The target is a bacterial putative nuclease from a predicted toxin-antitoxin system.

Target sequence: MKFLLDAHLPPSLKKVFLDRGFDTIHTLDLPLQNDTDDSTINRIVTEQERILITKDDDFYDTFIIKQIPVKLVLVKTGNISKNDLKELFEVNLDRIITLLDDNDLLILTKKTLFGYNQ

Starting nanobody, numbered sequentially along the chain: QVQLVESGGRLVQTGGSLRLSCAASGDTISNMLMGWFRQAPGKEREFVAAINPSGSSTYYADSVAGRFTISRDNAKNTVALQMNSLKPEDTAIYYCAAIRKGYDGPPPTYWGQGTQVTVSS

In silico complex, binder last:
Amino acid sequence: MKFLLDAHLPPSLKKVFLDRGFDTIHTLDLPLQNDTDDSTINRIVTEQERILITKDDDFYDTFIIKQIPVKLVLVKTGNISKNDLKELFEVNLDRIITLLDDNDLLILTKKTLFGYNQ
Amino acid sequence: QVQLVESGGRLVQTGGSLRLSCAASGDTISNMLMGWFRQAPGKEREFVAAINPSGSSTYYADSVAGRFTISRDNAKNTVALQMNSLKPEDTAIYYCAAIRKGYDGPPPTYWGQGTQVTVSS
């Protein structure tokens, strides 16, 4: 499994995935960094077969409409510190990976993690 | 439940323009992702255009990008599709769709009955 973390997520979140052996990049690792637009992110995740992790509803819109990205983790935590978000992913990573085997969409809140197919 | 009624479909010549309208009733569309889909005979329904609830983001299929423009008027509870530079391959039944975005499960989609667009050579 390969991942891309969008610009609204802390770059330190990459380590949670990398320490478990998952090929993971952040938008800041891309040539245009914070100037990378949504269409470019969708192209990269499609071409490189990456699962997109994002807070941005525009990616949920394109997932619903075009099935792009093919797999999406939508973060709906609201306000959360970088450390609390990192811990949330650390605690839930095994469930996230397991659910992504059978689901195209995960929705992660502070209290819940659910998987859905279109 | 929202009901959607499309209008404006007709016969036009290649290179022509046409504006489709979708009128919603029974609920407001102001919180919904709105879109246009089309279905040609013997083909599956395909995405054409969509617009988010505020109108700040629009999405287009590659085949229509630069030629079609989606818009919404939340006060009138309507969505429109302006179609320019029409081609014979744009011939289809065009459907308005409303998607009630939710984060608790798959979002329900509501469909209109469609309006026929025919583009002649």

All structures and binding effects here are inferred by computation, not measured.

The first step changes the binder's glycine 102 to serine, which would probably leave binding untouched. Either residue at this CDR3 position hydrogen-bonds to target Tyr60 through its backbone, a contact that needs no particular side chain. The starting design remains the incumbent, the best design so far.

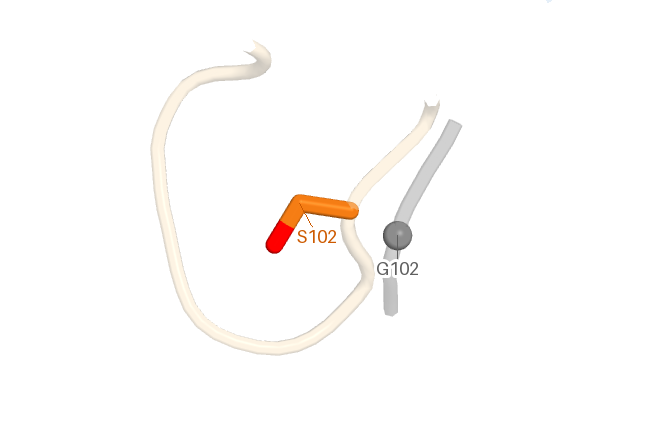
Glycine 102 to serine, with no target residue near enough to draw; close-ups show old side chains in gray, new ones in orange and target residues in blue. Here and below, any dashes link polar atoms that lie close in one sampled model; the description keeps to bonds found in a majority of the models.

The threonine 28 to serine variant, set against the incumbent, is predicted to bind about equally well. Neither residue at this CDR1 position keeps in touch with the target, so the lost methyl group seems unimportant. Threonine stays.

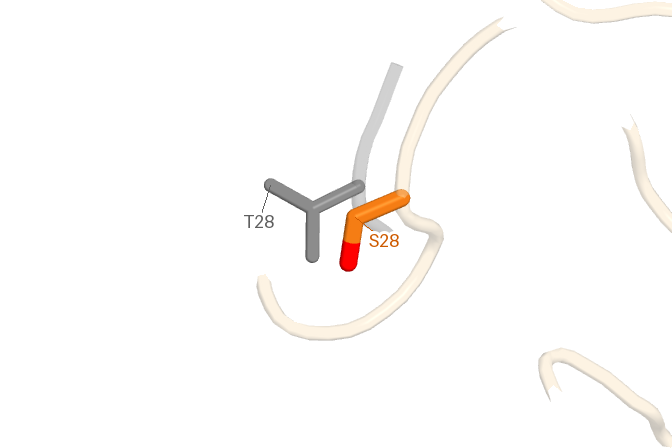
Threonine 28 to serine, with no target residue close enough to show.

Predicted binding after changing asparagine 52 to serine and tyrosine 103 to arginine: sharply reduced. Asn52, in CDR2, only grazes target Asp58 and Asp61. Tyr103, in CDR3, hydrogen-bonds to target Asp57 and rests against Tyr60, Leu74, Lys76 and Ile107. The variant has no reliable bound model and is dropped. Putting a positive charge among greasy side chains and a lysine is the likelier problem, although the replacements are not separated.

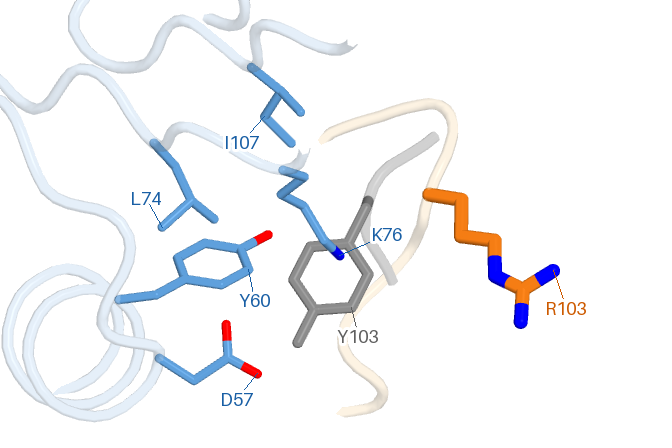
Tyrosine 103 to arginine, with target Asp57, Tyr60, Leu74, Lys76 and Ile107.

Changing asparagine 52 to arginine and glycine 105 to threonine would probably compromise binding severely. The original residues merely brush the target, Asn52 at Asp58 and Asp61, and CDR3's Gly105 at Tyr116. The variant cannot be placed with confidence, and those light contacts do not explain why. Arginine might crowd the interface despite its complementary charge, or branched threonine might strain the loop. Neither is kept.

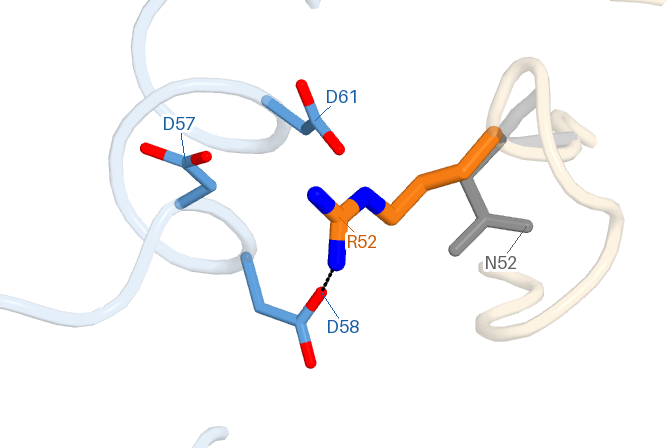
Asparagine 52 to arginine, with target Asp57, Asp58 and Asp61.

Against the incumbent, the proline 106 to glycine variant is expected to be a much weaker binder. Pro106, in CDR3, lies against Tyr116 on a target strand, while the variant finds no convincing placement. Glycine removes a nonpolar surface and loosens the backbone, either of which could account for the loss. The replacement is discarded.

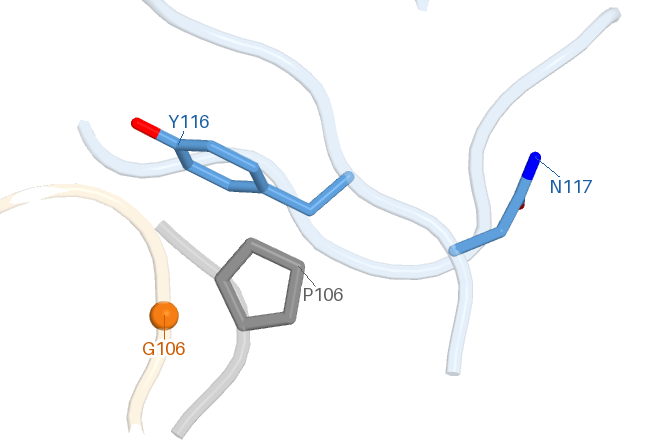
Proline 106 to glycine, laid onto the earlier design's pose, with target Tyr116 and Asn117.

Modelled binding after changing leucine 33 to valine and tyrosine 59 to valine: greatly reduced. Both positions face a target helix. CDR1's Leu33 leans on its Asp61 and Ile65, while CDR2's Tyr59 hydrogen-bonds to Asp61 and covers Asp61, Thr62 and Ile65. No dependable complex emerges for the variant. Valine is shorter than either residue and has no hydroxyl, so it may leave the helix poorly covered. The incumbent stands.

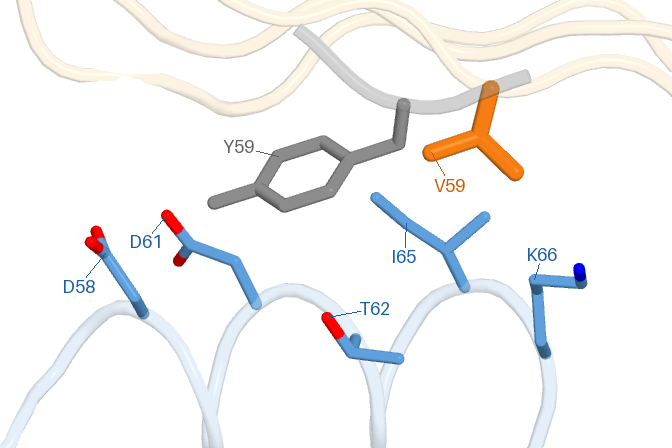
Tyrosine 59 to valine, with target Asp58, Asp61, Thr62, Ile65 and Lys66.

With glycine 105 changed to lysine and proline 108 to lysine, binding would probably improve. Where Gly105 hardly reaches target Tyr116, Lys105 makes a backbone hydrogen bond to it. Position 108, also in CDR3, has no lasting contact before or after. Neither lysine forms a salt bridge with the target, so the gain may come from how the loop sits. Both are carried into the new incumbent.

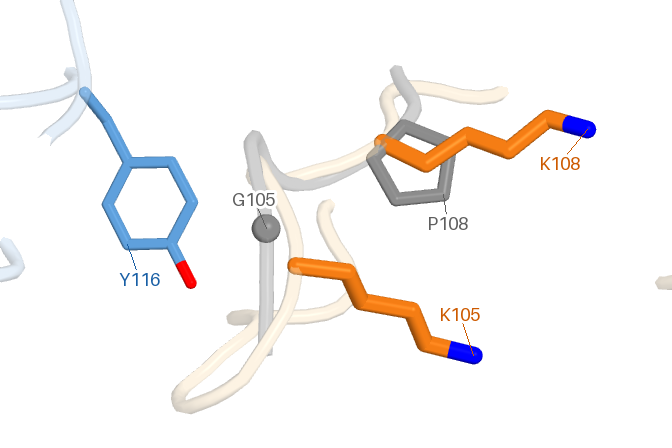
Glycine 105 to lysine and proline 108 to lysine, with target Tyr116.

The lysine 105 to methionine variant is a roughly equivalent binder in the predictions. Methionine holds no steady contact, and the backbone bond to target Tyr116 disappears. This suggests that neither that bond nor the positive charge here is essential. Lysine is retained.

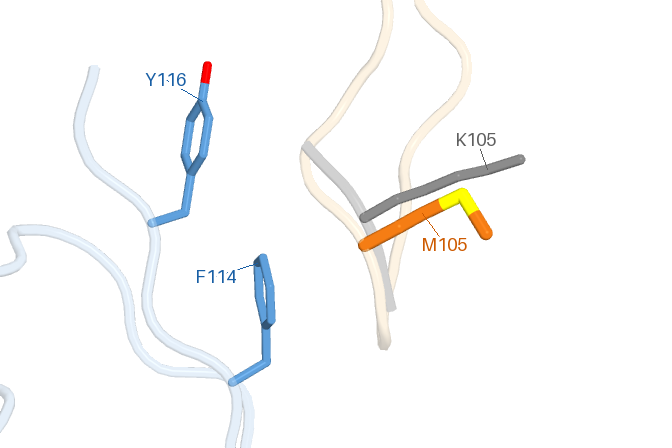
Lysine 105 to methionine, with target Phe114 and Tyr116.

Predicted binding after changing methionine 32 to phenylalanine: improved. Neither side chain at this CDR1 position makes sustained contact with the target, so the contacts offer no explanation. The rigid ring might steady the loop that carries Leu33, but that is conjecture. Phe32 joins the incumbent.

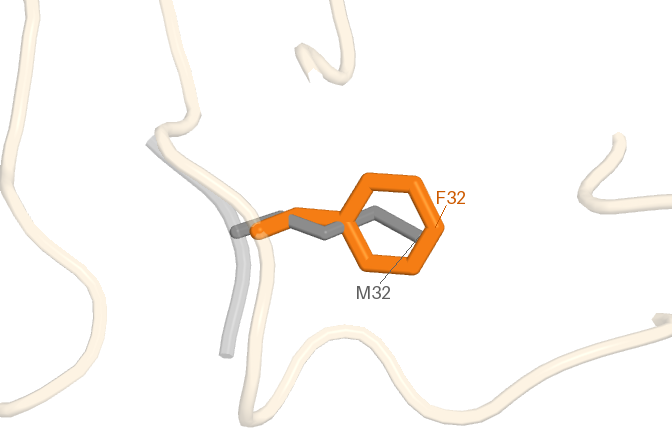
Methionine 32 to phenylalanine, with no target residue within drawing range.

If tyrosine 103 were changed to tryptophan and proline 106 to serine, binding would probably suffer badly. Trp103 still meets target Tyr60, Leu74 and Lys76, but loses Ile107 and the hydrogen bond to Asp57. The binder's Lys101 also loses its salt bridge to Asp57. Ser106 still touches target Tyr116, though it is small and polar. Aromatic bulk may be no substitute for tyrosine's hydroxyl, but either replacement could contribute, and both are set aside.

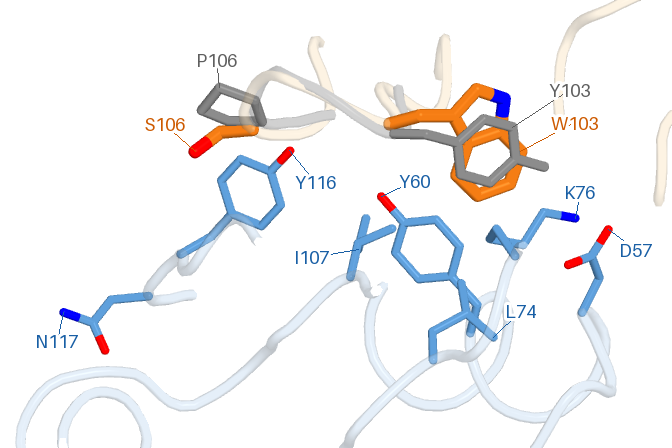
Tyrosine 103 to tryptophan and proline 106 to serine, with target residues including Asp57, Tyr60, Leu74, Lys76, Ile107 and Tyr116.

The variant changing lysine 105 to tyrosine and proline 107 to phenylalanine is modelled as a weaker binder than the incumbent. Tyr105 makes a backbone hydrogen bond to target Tyr116, which Lys105 only skims in this comparison. Phe107 sits against target Ile64, as the proline does. The contacts thus leave the decline unexplained, although losing proline's constraint on CDR3 could play a part. The incumbent is unchanged.

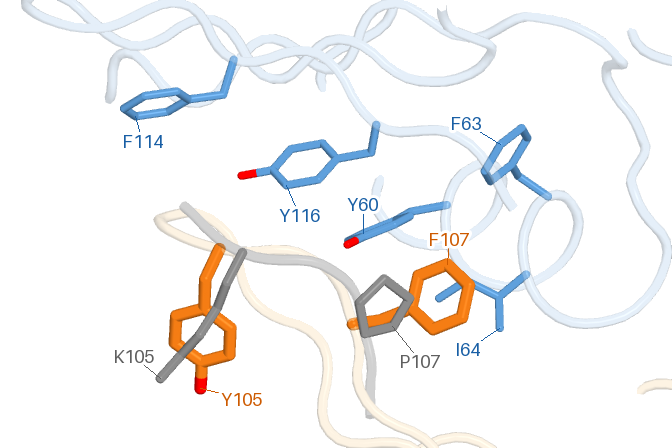
Lysine 105 to tyrosine and proline 107 to phenylalanine, with target Tyr60, Phe63, Ile64, Phe114 and Tyr116.

Computed binding after changing leucine 33 to asparagine and proline 107 to asparagine: much reduced. Leu33 lies against target Asp61 and Pro107 against target Ile64, whereas the variant has no trustworthy bound arrangement. Burying polar amides means stripping away their water, a cost that may go unrepaid here. The pair is dropped.

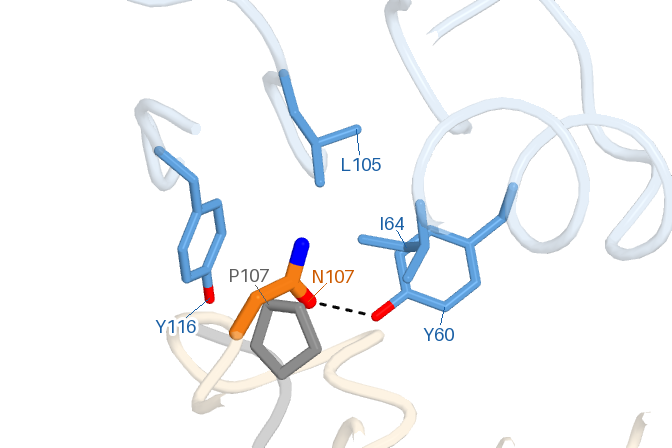
Proline 107 to asparagine, with target Tyr60, Ile64, Leu105 and Tyr116.

Changing tyrosine 103 to arginine and proline 106 to valine would be expected to weaken binding drastically. The incumbent's tyrosine bridges target Asp57 and the patch around Leu74, and its proline meets target Tyr116. The variant yields no credible complex and is not adopted. Arg103 also features in an earlier large loss, so this step says little about valine itself.

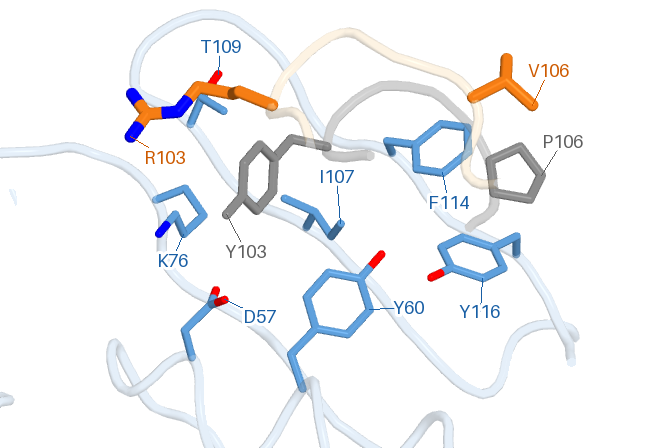
Tyrosine 103 to arginine and proline 106 to valine, laid onto the earlier design's pose, with target residues including Asp57, Tyr60, Lys76, Ile107 and Tyr116.

The variant changing serine 57 to asparagine and tyrosine 59 to arginine is predicted to bind far more weakly than the incumbent. In CDR2, Asn57 preserves serine's hydrogen bond to target Asp58. Arg59 forms a salt bridge with Asp58, hydrogen-bonds to its backbone and to Thr62, and still touches Asp61. However, tyrosine's hydrogen bond to Asp61 and its cover of Ile65 are gone, as is the backbone bond between the binder's framework Tyr60 and target Lys66. New polar contacts apparently do not make up for these losses, and the incumbent holds.

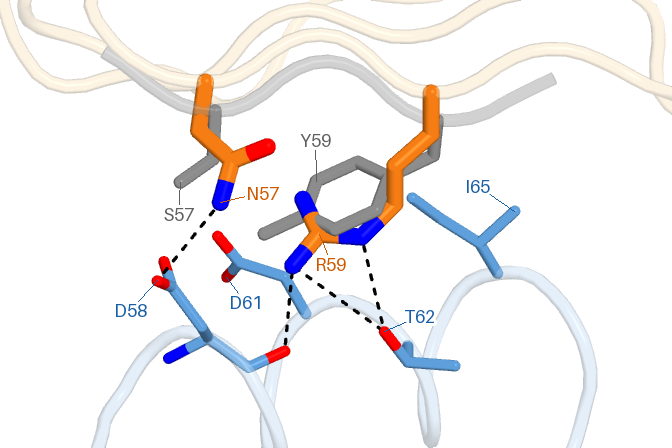
Serine 57 to asparagine and tyrosine 59 to arginine, with target Asp58, Asp61, Thr62 and Ile65.

Expected binding after changing tyrosine 59 to tryptophan and lysine 105 to arginine: steeply reduced. Trp59 keeps the packing against target Asp61, Thr62 and Ile65 but lacks tyrosine's hydrogen bonds to Asp58 and Asp61. The binder's Ser57 also lets go of Asp58, and Arg105 loses lysine's faint touch on target Tyr116. Since position 105 tolerates methionine, the missing hydroxyl at 59 is the more plausible cause. Neither replacement is kept.

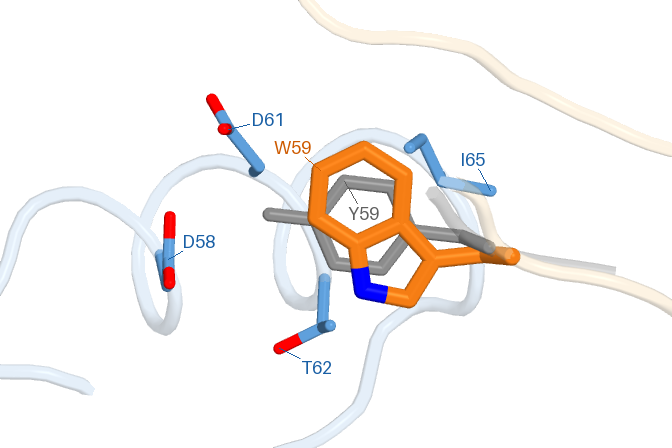
Tyrosine 59 to tryptophan, with target Asp58, Asp61, Thr62 and Ile65.

If glycine 102 were changed to serine and proline 106 to isoleucine, binding would probably improve. Ser102 keeps the backbone bond to target Tyr60, and Ile106 takes over proline's contact with Tyr116, although the binder's Lys101 no longer rests on Ile64. Serine alone makes no appreciable difference in the starting design, which points tentatively to isoleucine, whose larger nonpolar surface should suit an aromatic ring. Both replacements are carried forward.

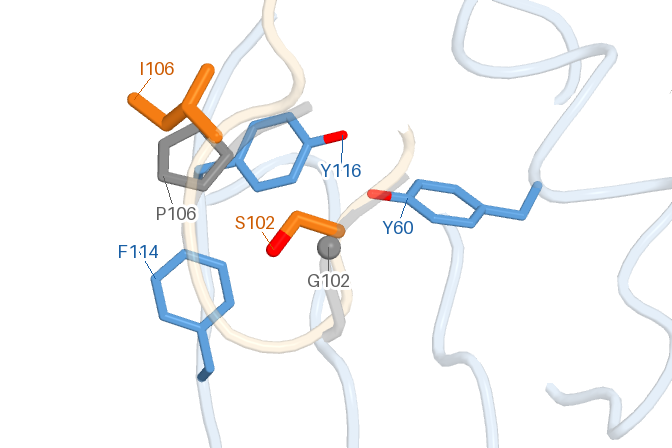
Glycine 102 to serine and proline 106 to isoleucine, with target Tyr60, Phe114 and Tyr116.

This incumbent is the best design overall. It differs from the start by Phe32, Ser102, Lys105, Ile106 and Lys108, is predicted to bind far better, and has a confidently modelled interface.

Final sequence: QVQLVESGGRLVQTGGSLRLSCAASGDTISNFLMGWFRQAPGKEREFVAAINPSGSSTYYADSVAGRFTISRDNAKNTVALQMNSLKPEDTAIYYCAAIRKSYDKIPKTYWGQGTQVTVSS

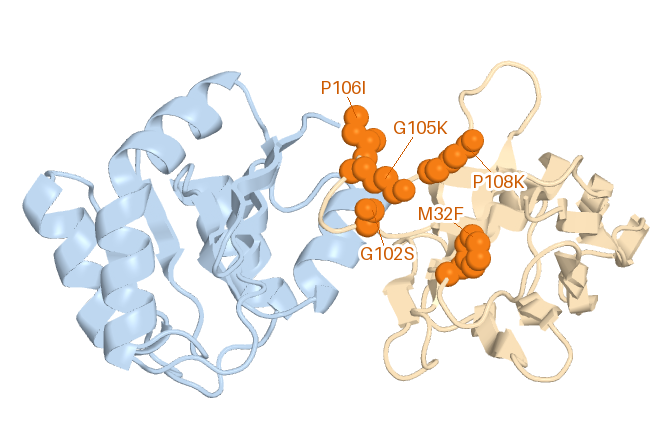
The final complex, with the target in pale blue, the binder in pale orange and the changed side chains as orange spheres.

The predictions favor a binder that satisfies the acidic residues of the target helix while covering its nonpolar surface. Binder Ser57 and Tyr59 hydrogen-bond to Asp58, Tyr59 also to Asp61, and Lys101 pairs its charge with Asp57 and Asp61. Binder Leu33, Phe47, Ala50 and Tyr59 cover Ile65, while Ile99 and Pro107 cover Ile64. Binder Tyr103 links Asp57 to the target's Tyr60, Leu74, Lys76 and Ile107. Backbone bonds from binder positions 60 and 102 complete the grip, though several of these contacts are never tested by replacement.

At binder positions 59 and 103, the models prefer tyrosine, with both ring and hydroxyl. At 106 they favor a nonpolar side chain against target Tyr116, isoleucine in the best design. They also favor Phe32 and the lysine pair at 105 and 108, for less evident reasons. They disfavor glycine at 106 and, on the evidence of paired replacements only, substituting either tyrosine, shortening Leu33 or making it polar, and altering Asn52 or Pro107.